# Designing a nanobody against an OsmC family peroxiredoxin

Target, an OsmC family peroxiredoxin from Entomomonas: MKRLARTEWVGSLDEGVSVITTDSQVLNEATHSYSARYQENTPNQTSPEELIAAAHSDCYSSMFKIVFEKENYDVQNLKTCVEVTIDDETHDVIGSDISVVAKIPNISKEKFISLATLAKDICPVTRLLKIPVSLDCELIE

Starting nanobody, numbered sequentially along its chain: QVQLQESGGGLVQPGGSLRLSCAASGTTSGGYRAGWYRQAPGKERELVASIFGNVFTAYAESVEGRFTISRDNVKNTLYLQMNSLKPEDTAMYYCRDRRHDSWGQGTQVTVSS

Predicted complex (target, then binder):
Amino acid sequence: MKRLARTEWVGSLDEGVSVITTDSQVLNEATHSYSARYQENTPNQTSPEELIAAAHSDCYSSMFKIVFEKENYDVQNLKTCVEVTIDDETHDVIGSDISVVAKIPNISKEKFISLATLAKDICPVTRLLKIPVSLDCELIE
Amino acid sequence: QVQLQESGGGLVQPGGSLRLSCAASGTTSGGYRAGWYRQAPGKERELVASIFGNVFTAYAESVEGRFTISRDNVKNTLYLQMNSLKPEDTAMYYCRDRRHDSWGQGTQVTVSS
Repeated sequence: MKRLARTEWVGSLDEGVSVITTDSQVLNEATHSYSARYQENTPNQTSPEELIAAAHSDCYSSMFKIVFEKENYDVQNLKTCVEVTIDDETHDVIGSDISVVAKIPNISKEKFISLATLAKDICPVTRLLKIPVSLDCELIE
Repeated sequence: QVQLQESGGGLVQPGGSLRLSCAASGTTSGGYRAGWYRQAPGKERELVASIFGNVFTAYAESVEGRFTISRDNVKNTLYLQMNSLKPEDTAMYYCRDRRHDSWGQGTQVTVSS
């Protein structure tokens, strides 16, 4: 099984733009520019680092569901967020930090933390990354 | 280390509103993962609202639609807007910064006639 994406760059580094399209067209000419890449607030533009955060958050959510449901827990209201950190001087990606909040009836905090941590460790995107990965997980009622 | 200071609590009538603030000091970066918790007498502390980054929020079912969590990253301040307050909302309210695993000292909210 294969997944395809392409990027087209138009113009110079500083004044041009790139557009990102996936084969599914869920991304369809999604915009990225180098001039905005390292700015804090760039609405309507994405970046390689944002796309990594998106992929990691979705992969973790899937593994979370799998791990908890195999143990017969009812996962309600699962929300996952990932922060990918860029070093301001080097522009290196230096971390991916997972935060999750979930409503799961009849689970102990110890079991919740254990399974949430397992989901992080077996997540294919976590295993792909060569940077530190952390997890913050909380139950909500 | 980061120090958190809650403010904005007080006595309010049912149906009223309050806005809690949580100011962070000792660091210049806002917490990526932050939340408001409450503890009523004789009960365990519970998560009321959580925010991840700028846009992802989660709410306890008992407050959804009435409470709004928000953050000002420039001021390093976390907010909880509480509308349509009920006597059941009476509790000590705490903010937490999960990045530093830090808690504030709390601010009392009392909803009574």

All structures and binding outcomes here are computed predictions, with no experiments behind them.

Trial 1. F52L+F56W changes the binder's CDR2, where Phe52 rests against target Cys81, Ser99 and Val101, and Phe56 against Cys81. The predicted effect on binding is unfavorable, so the starting design remains the parent sequence. No reliable complex emerges. This patch may need the shape of a phenyl ring, but neither mutation can be blamed separately.

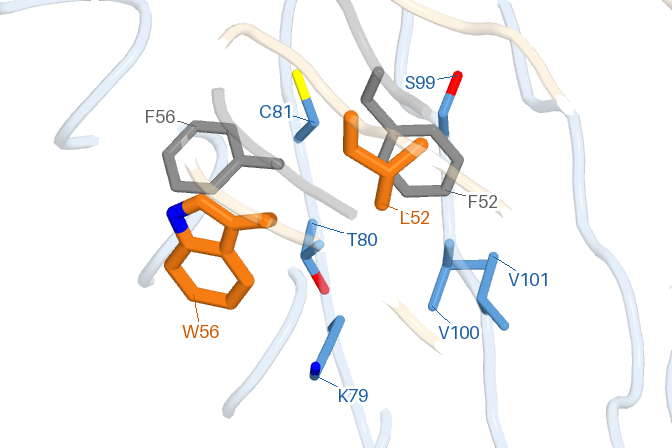
F52L+F56W near target Cys81, Ser99 and Val101, with old side chains gray, new ones orange and target residues blue. These views use one predicted model apiece and draw its polar contacts as dashes; some don't hold up in repeat predictions, and the text doesn't count them.

Trial 2. S29D replaces a CDR1 serine with no lasting target contact. Predicted binding is on par with that of the parent sequence, which is retained. Asp29 also stays clear of the target, probably explaining the indifference. Binder Arg33 trades packing against target Ser99 for a salt bridge to Glu83.

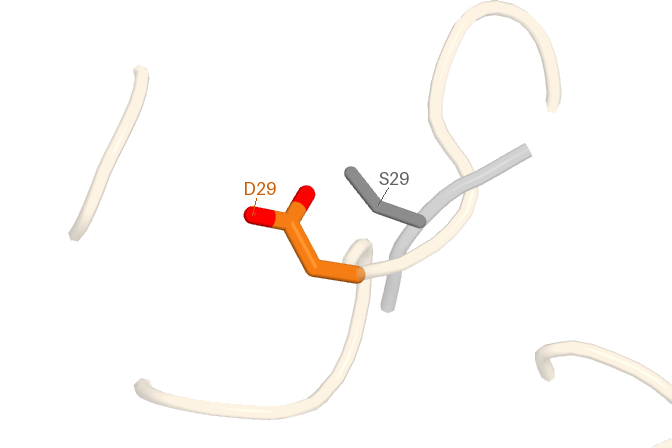
S29D, with the old binder overlaid on the new pose and no target residue near enough to draw.

Trial 3. S29D+H100Y pairs that mutation with one at CDR3 His100, which also lacks a steady contact. Predicted binding is higher, and both mutations enter the parent sequence. Tyr100 forms no stable contact, while Asp29 lies near the like-charged target Glu83. Since S29D alone is neutral, H100Y seems responsible, alone or in combination, but the contacts do not show how.

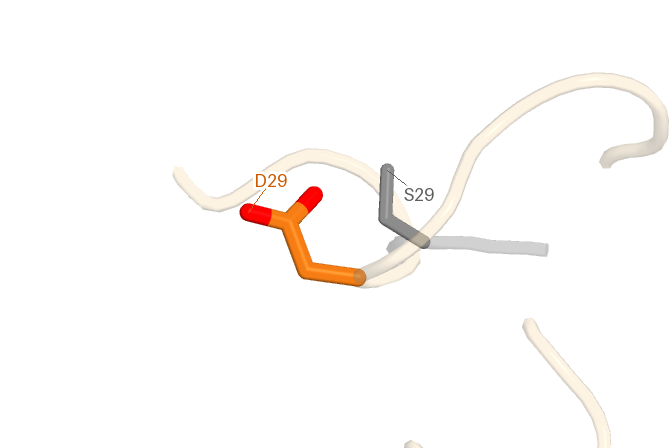
S29D in the double mutant, with the old binder overlaid on the new pose and no target residue near enough to draw.

Trial 4. R98N replaces a CDR3 arginine that lies against target Asp136 and Glu138 and forms salt bridges with both. The mutation is predicted to benefit binding and is carried forward. Asn98 touches and hydrogen-bonds to Asp136. Binder Tyr32 gains packing with target Asp97 and Ser99 and a hydrogen bond to the Ile98 backbone. Shedding arginine's bulky tip may allow a fit worth more than the lost salt bridges.

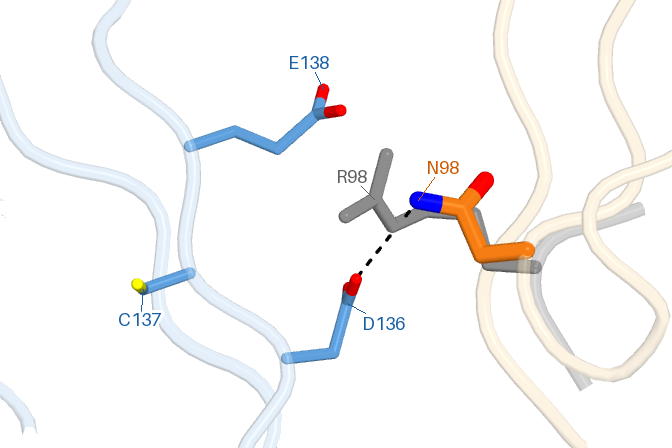
R98N beside target Asp136, Cys137 and Glu138.

Trial 5. A58S adds a hydroxyl to a CDR2 alanine that touches target Val101. The prediction is unfavorable, and Ala58 stays. Serine still meets Val101, but a polar group probably suits this hydrophobic neighbor less well. Binder Arg33 also loses its hydrogen bond to the target's Ser99 backbone and pairs with Asp136 and Glu138.

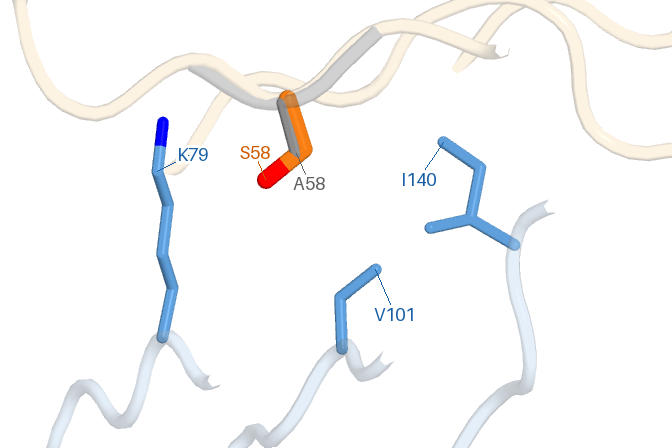
A58S near target Lys79, Val101 and Ile140.

Trial 6. F52L+N98R alters binder Phe52, now against target Cys81, Val82, Glu83 and Ser99, and Asn98, hydrogen-bonded to target Asp136. Modelled binding is far weaker than that of the parent sequence, and both are dropped. The variant has no dependable placement. Restoring arginine undoes trial 4, but earlier designs dock with Arg98, so losing the aromatic ring probably contributes too.

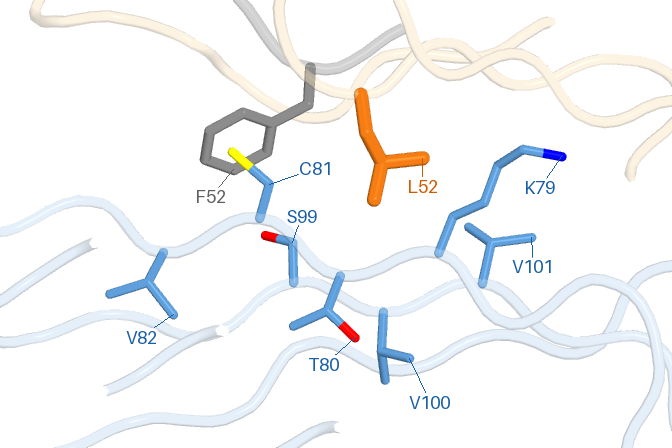
F52L near target Cys81, Val82, Ser99 and Val101.

Trial 7. Y59W enlarges a CDR2 residue that only grazes target Ile140. Predicted binding is much lower, and Tyr59 stays. Tryptophan gains no further contact. Binder Tyr32 and Arg33 lose their hydrogen bonds to the target backbone, and Arg33 again turns to Asp136 and Glu138. Tyr59 may therefore matter indirectly, by supporting the binding surface.

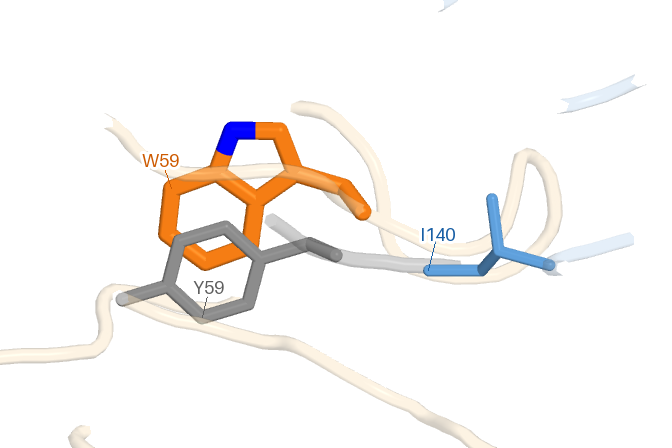
Y59W beside target Ile140.

Trial 8. G31H adds a side chain to a CDR1 glycine that brushes target Glu83. It is predicted to be highly detrimental and is discarded. His31 finds no steady partner. Binder Leu47 gains contact with target Val101, but Tyr32 loses its hold on target Asp97, Ile98 and Ser99. The loop may need glycine's small size or backbone freedom.

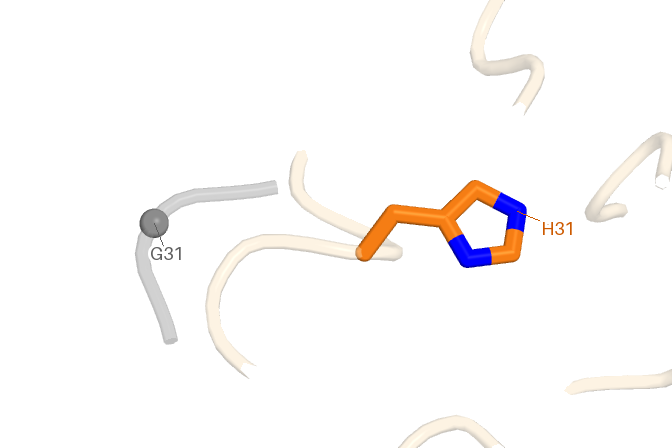
G31H, with the old binder overlaid on the new pose and no target residue near enough to draw.

Trial 9. G31F+R99W changes the same glycine along with CDR3 Arg99, which forms a salt bridge with target Glu83. The computed effect is strongly unfavorable, leaving the parent sequence unchanged. No trustworthy arrangement is found. Crowding at position 31 would agree with trial 8, although the lost charge could also matter.

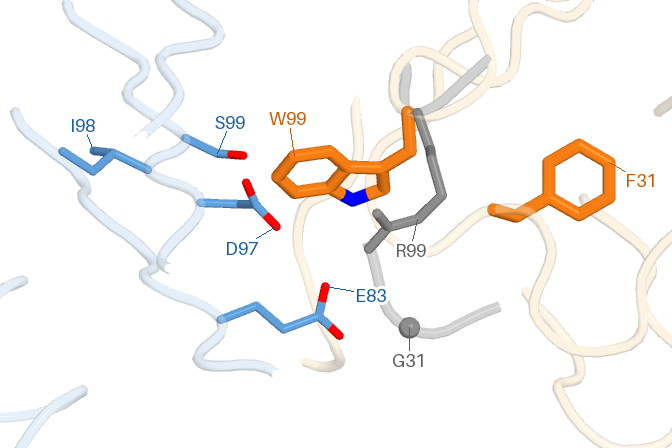
G31F+R99W near target Glu83, Asp97, Ile98 and Ser99.

Trial 10. Y59P returns to the binder tyrosine at the edge of target Ile140. Predicted binding is weaker than that of the parent sequence, which stands. Pro59 still skims Ile140, and binder Phe52 gains target Lys79, but Phe56 leaves Cys81 and Ala58 leaves Val101. Arg33 shifts as in trial 5. As with tryptophan, the likely cost is disturbance of other contacts, here perhaps through proline's constrained backbone.

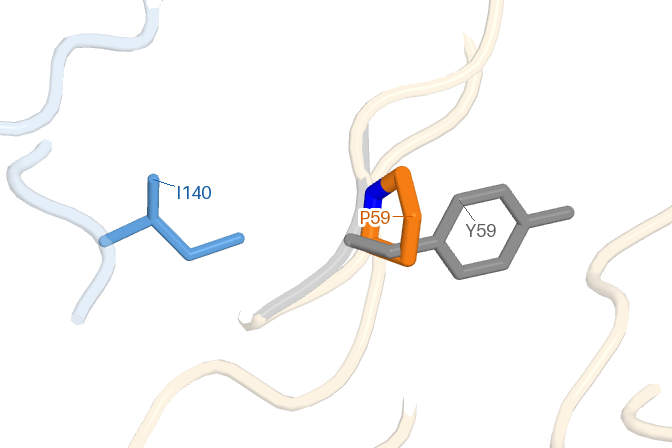
Y59P beside target Ile140.

Trial 11. R96K+R99N replaces CDR3 arginines that form salt bridges with target Glu138 and Glu83, respectively. Computed binding falls sharply, so both arginines stay. Neither replacement holds a contact. Binder Tyr32 and Arg33 lose their bonds to the target backbone, though Arg33 gains Asp136 and Phe52 gains Val101. Charge alone seems insufficient to preserve the bridge at position 96, but the mutations are not tested separately.

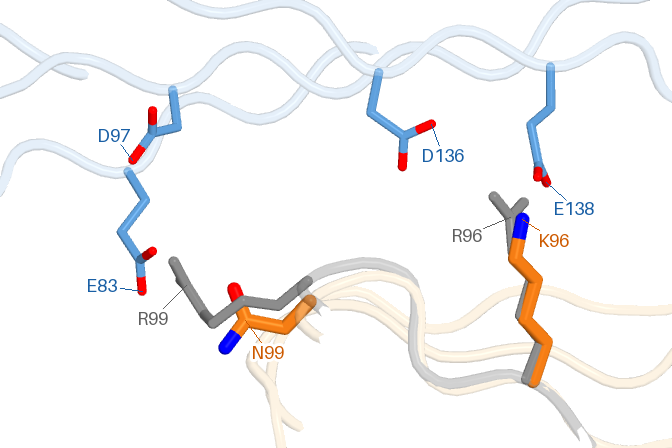
R96K+R99N near target Glu83, Asp97, Asp136 and Glu138.

Trial 12. A58V+R96Y alters binder Ala58, against target Val101, and Arg96, paired with target Glu138. The pair is predicted to harm binding greatly and is not kept. The complex cannot be modelled with confidence. Tyrosine cannot form a salt bridge, and branched valine may crowd the alanine's site. Either could account for the loss.

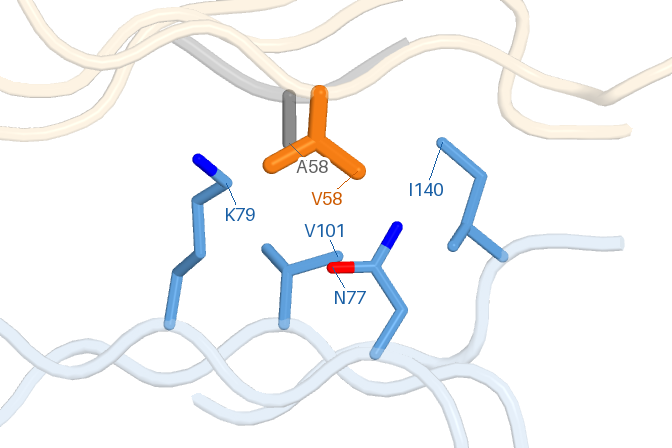
A58V near target Lys79, Val101 and Ile140.

Trial 13. V55D+N98K changes CDR2 Val55, which has no persistent contact, and CDR3 Asn98, bonded to target Asp136. The prediction is favorable, and both join the parent sequence. Asp55 remains unengaged, while Lys98 forms a salt bridge with target Glu138. Binder Arg33 settles against target Cys81 and Glu83, pairing with the latter, as Tyr32 releases target residues 97 to 99. Lysine may supply charge without arginine's broad tip, though a contribution from Asp55 cannot be excluded.

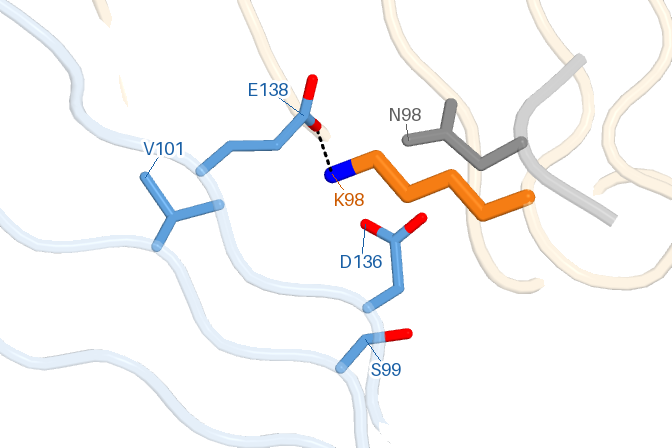
N98K near target Ser99, Val101, Asp136 and Glu138.

Trial 14. F52D+R96N replaces binder Phe52, now against target Lys79, Thr80, Cys81 and Ser99, and Arg96, which bridges target Asp136 and Glu138. Predicted binding is far weaker than that of the parent sequence, and neither is adopted. No convincing binding mode remains. Aromatic packing and charge pairing probably both suffer, and their costs cannot be separated.

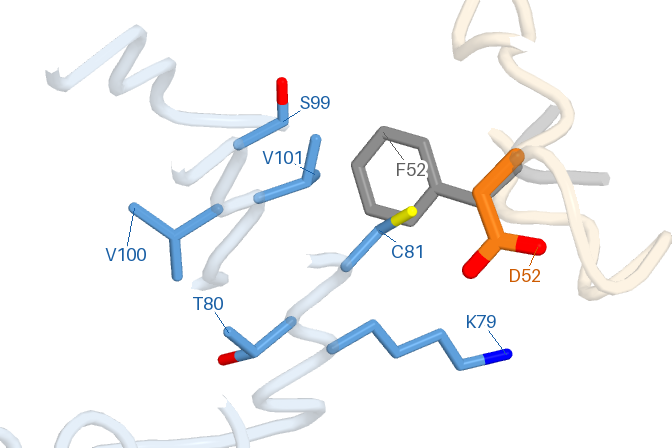
F52D near target Lys79, Thr80, Cys81 and Ser99, with the variant overlaid on the earlier design's pose.

Trial 15. Y32H+K98R changes CDR1 Tyr32, now only lightly touching target Glu83, and Lys98, paired with target Glu138. Predicted binding is much lower, and the parent sequence stands. His32 remains marginal. Arg98 forms a salt bridge with target Asp136, lies against Glu138 and hydrogen-bonds to the Val100 and Asp136 backbones. These contacts do not explain the loss. A poorer overall fit with arginine would agree with trials 4 and 6, but His32 may share the blame.

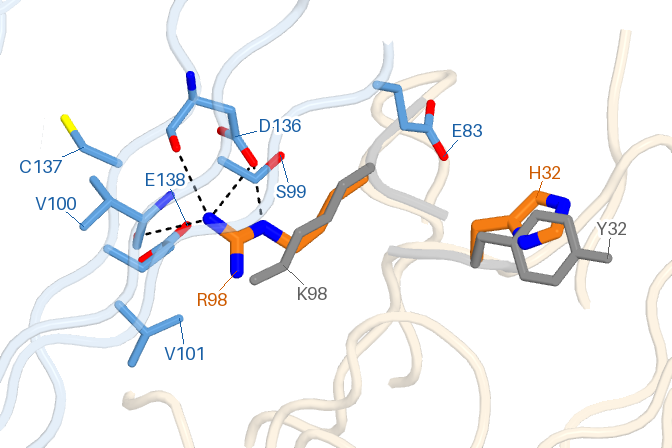
Y32H+K98R near target Glu83, Val100, Asp136 and Glu138.

The best design comes from trial 13 and differs from the start by S29D+V55D+R98K+H100Y. Its predicted binding is far better than the starting design's, with moderate confidence in the interface.

Final sequence: QVQLQESGGGLVQPGGSLRLSCAASGTTDGGYRAGWYRQAPGKERELVASIFGNDFTAYAESVEGRFTISRDNVKNTLYLQMNSLKPEDTAMYYCRDKRYDSWGQGTQVTVSS

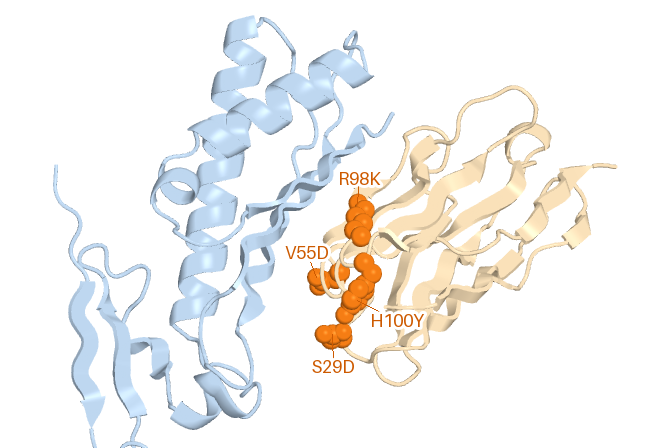
The final complex, with the target pale blue, the binder pale orange and side chains that differ from the start as orange spheres.

The predictions favor a binder that covers this target's strands with hydrophobic side chains and meets their acidic residues with positive charge. Binder Phe52 and Phe56 provide aromatic cover around target Lys79 to Cys81, the Thr57 backbone bonds to Lys79, and Leu47 meets Val101 and Ile140. Target Asp136 and Glu138 are served by binder Arg96, with Tyr37 hydrogen-bonding to Glu138. Position 98 does best with lysine, alongside Asp55, and asparagine also outperforms arginine there. Binder Arg33 pairs with target Glu83 and hydrogen-bonds to Ser99, while framework Glu44 and Glu61 pair with target Lys109 and Lys103.

The predictions also favor keeping binder Gly31, Ala58 and Tyr59, despite their modest contacts. They argue against bulk at position 31, serine at 58, and tryptophan or proline at 59. Replacing Phe52 or Arg96 also looks costly, although that evidence comes entirely from paired mutations.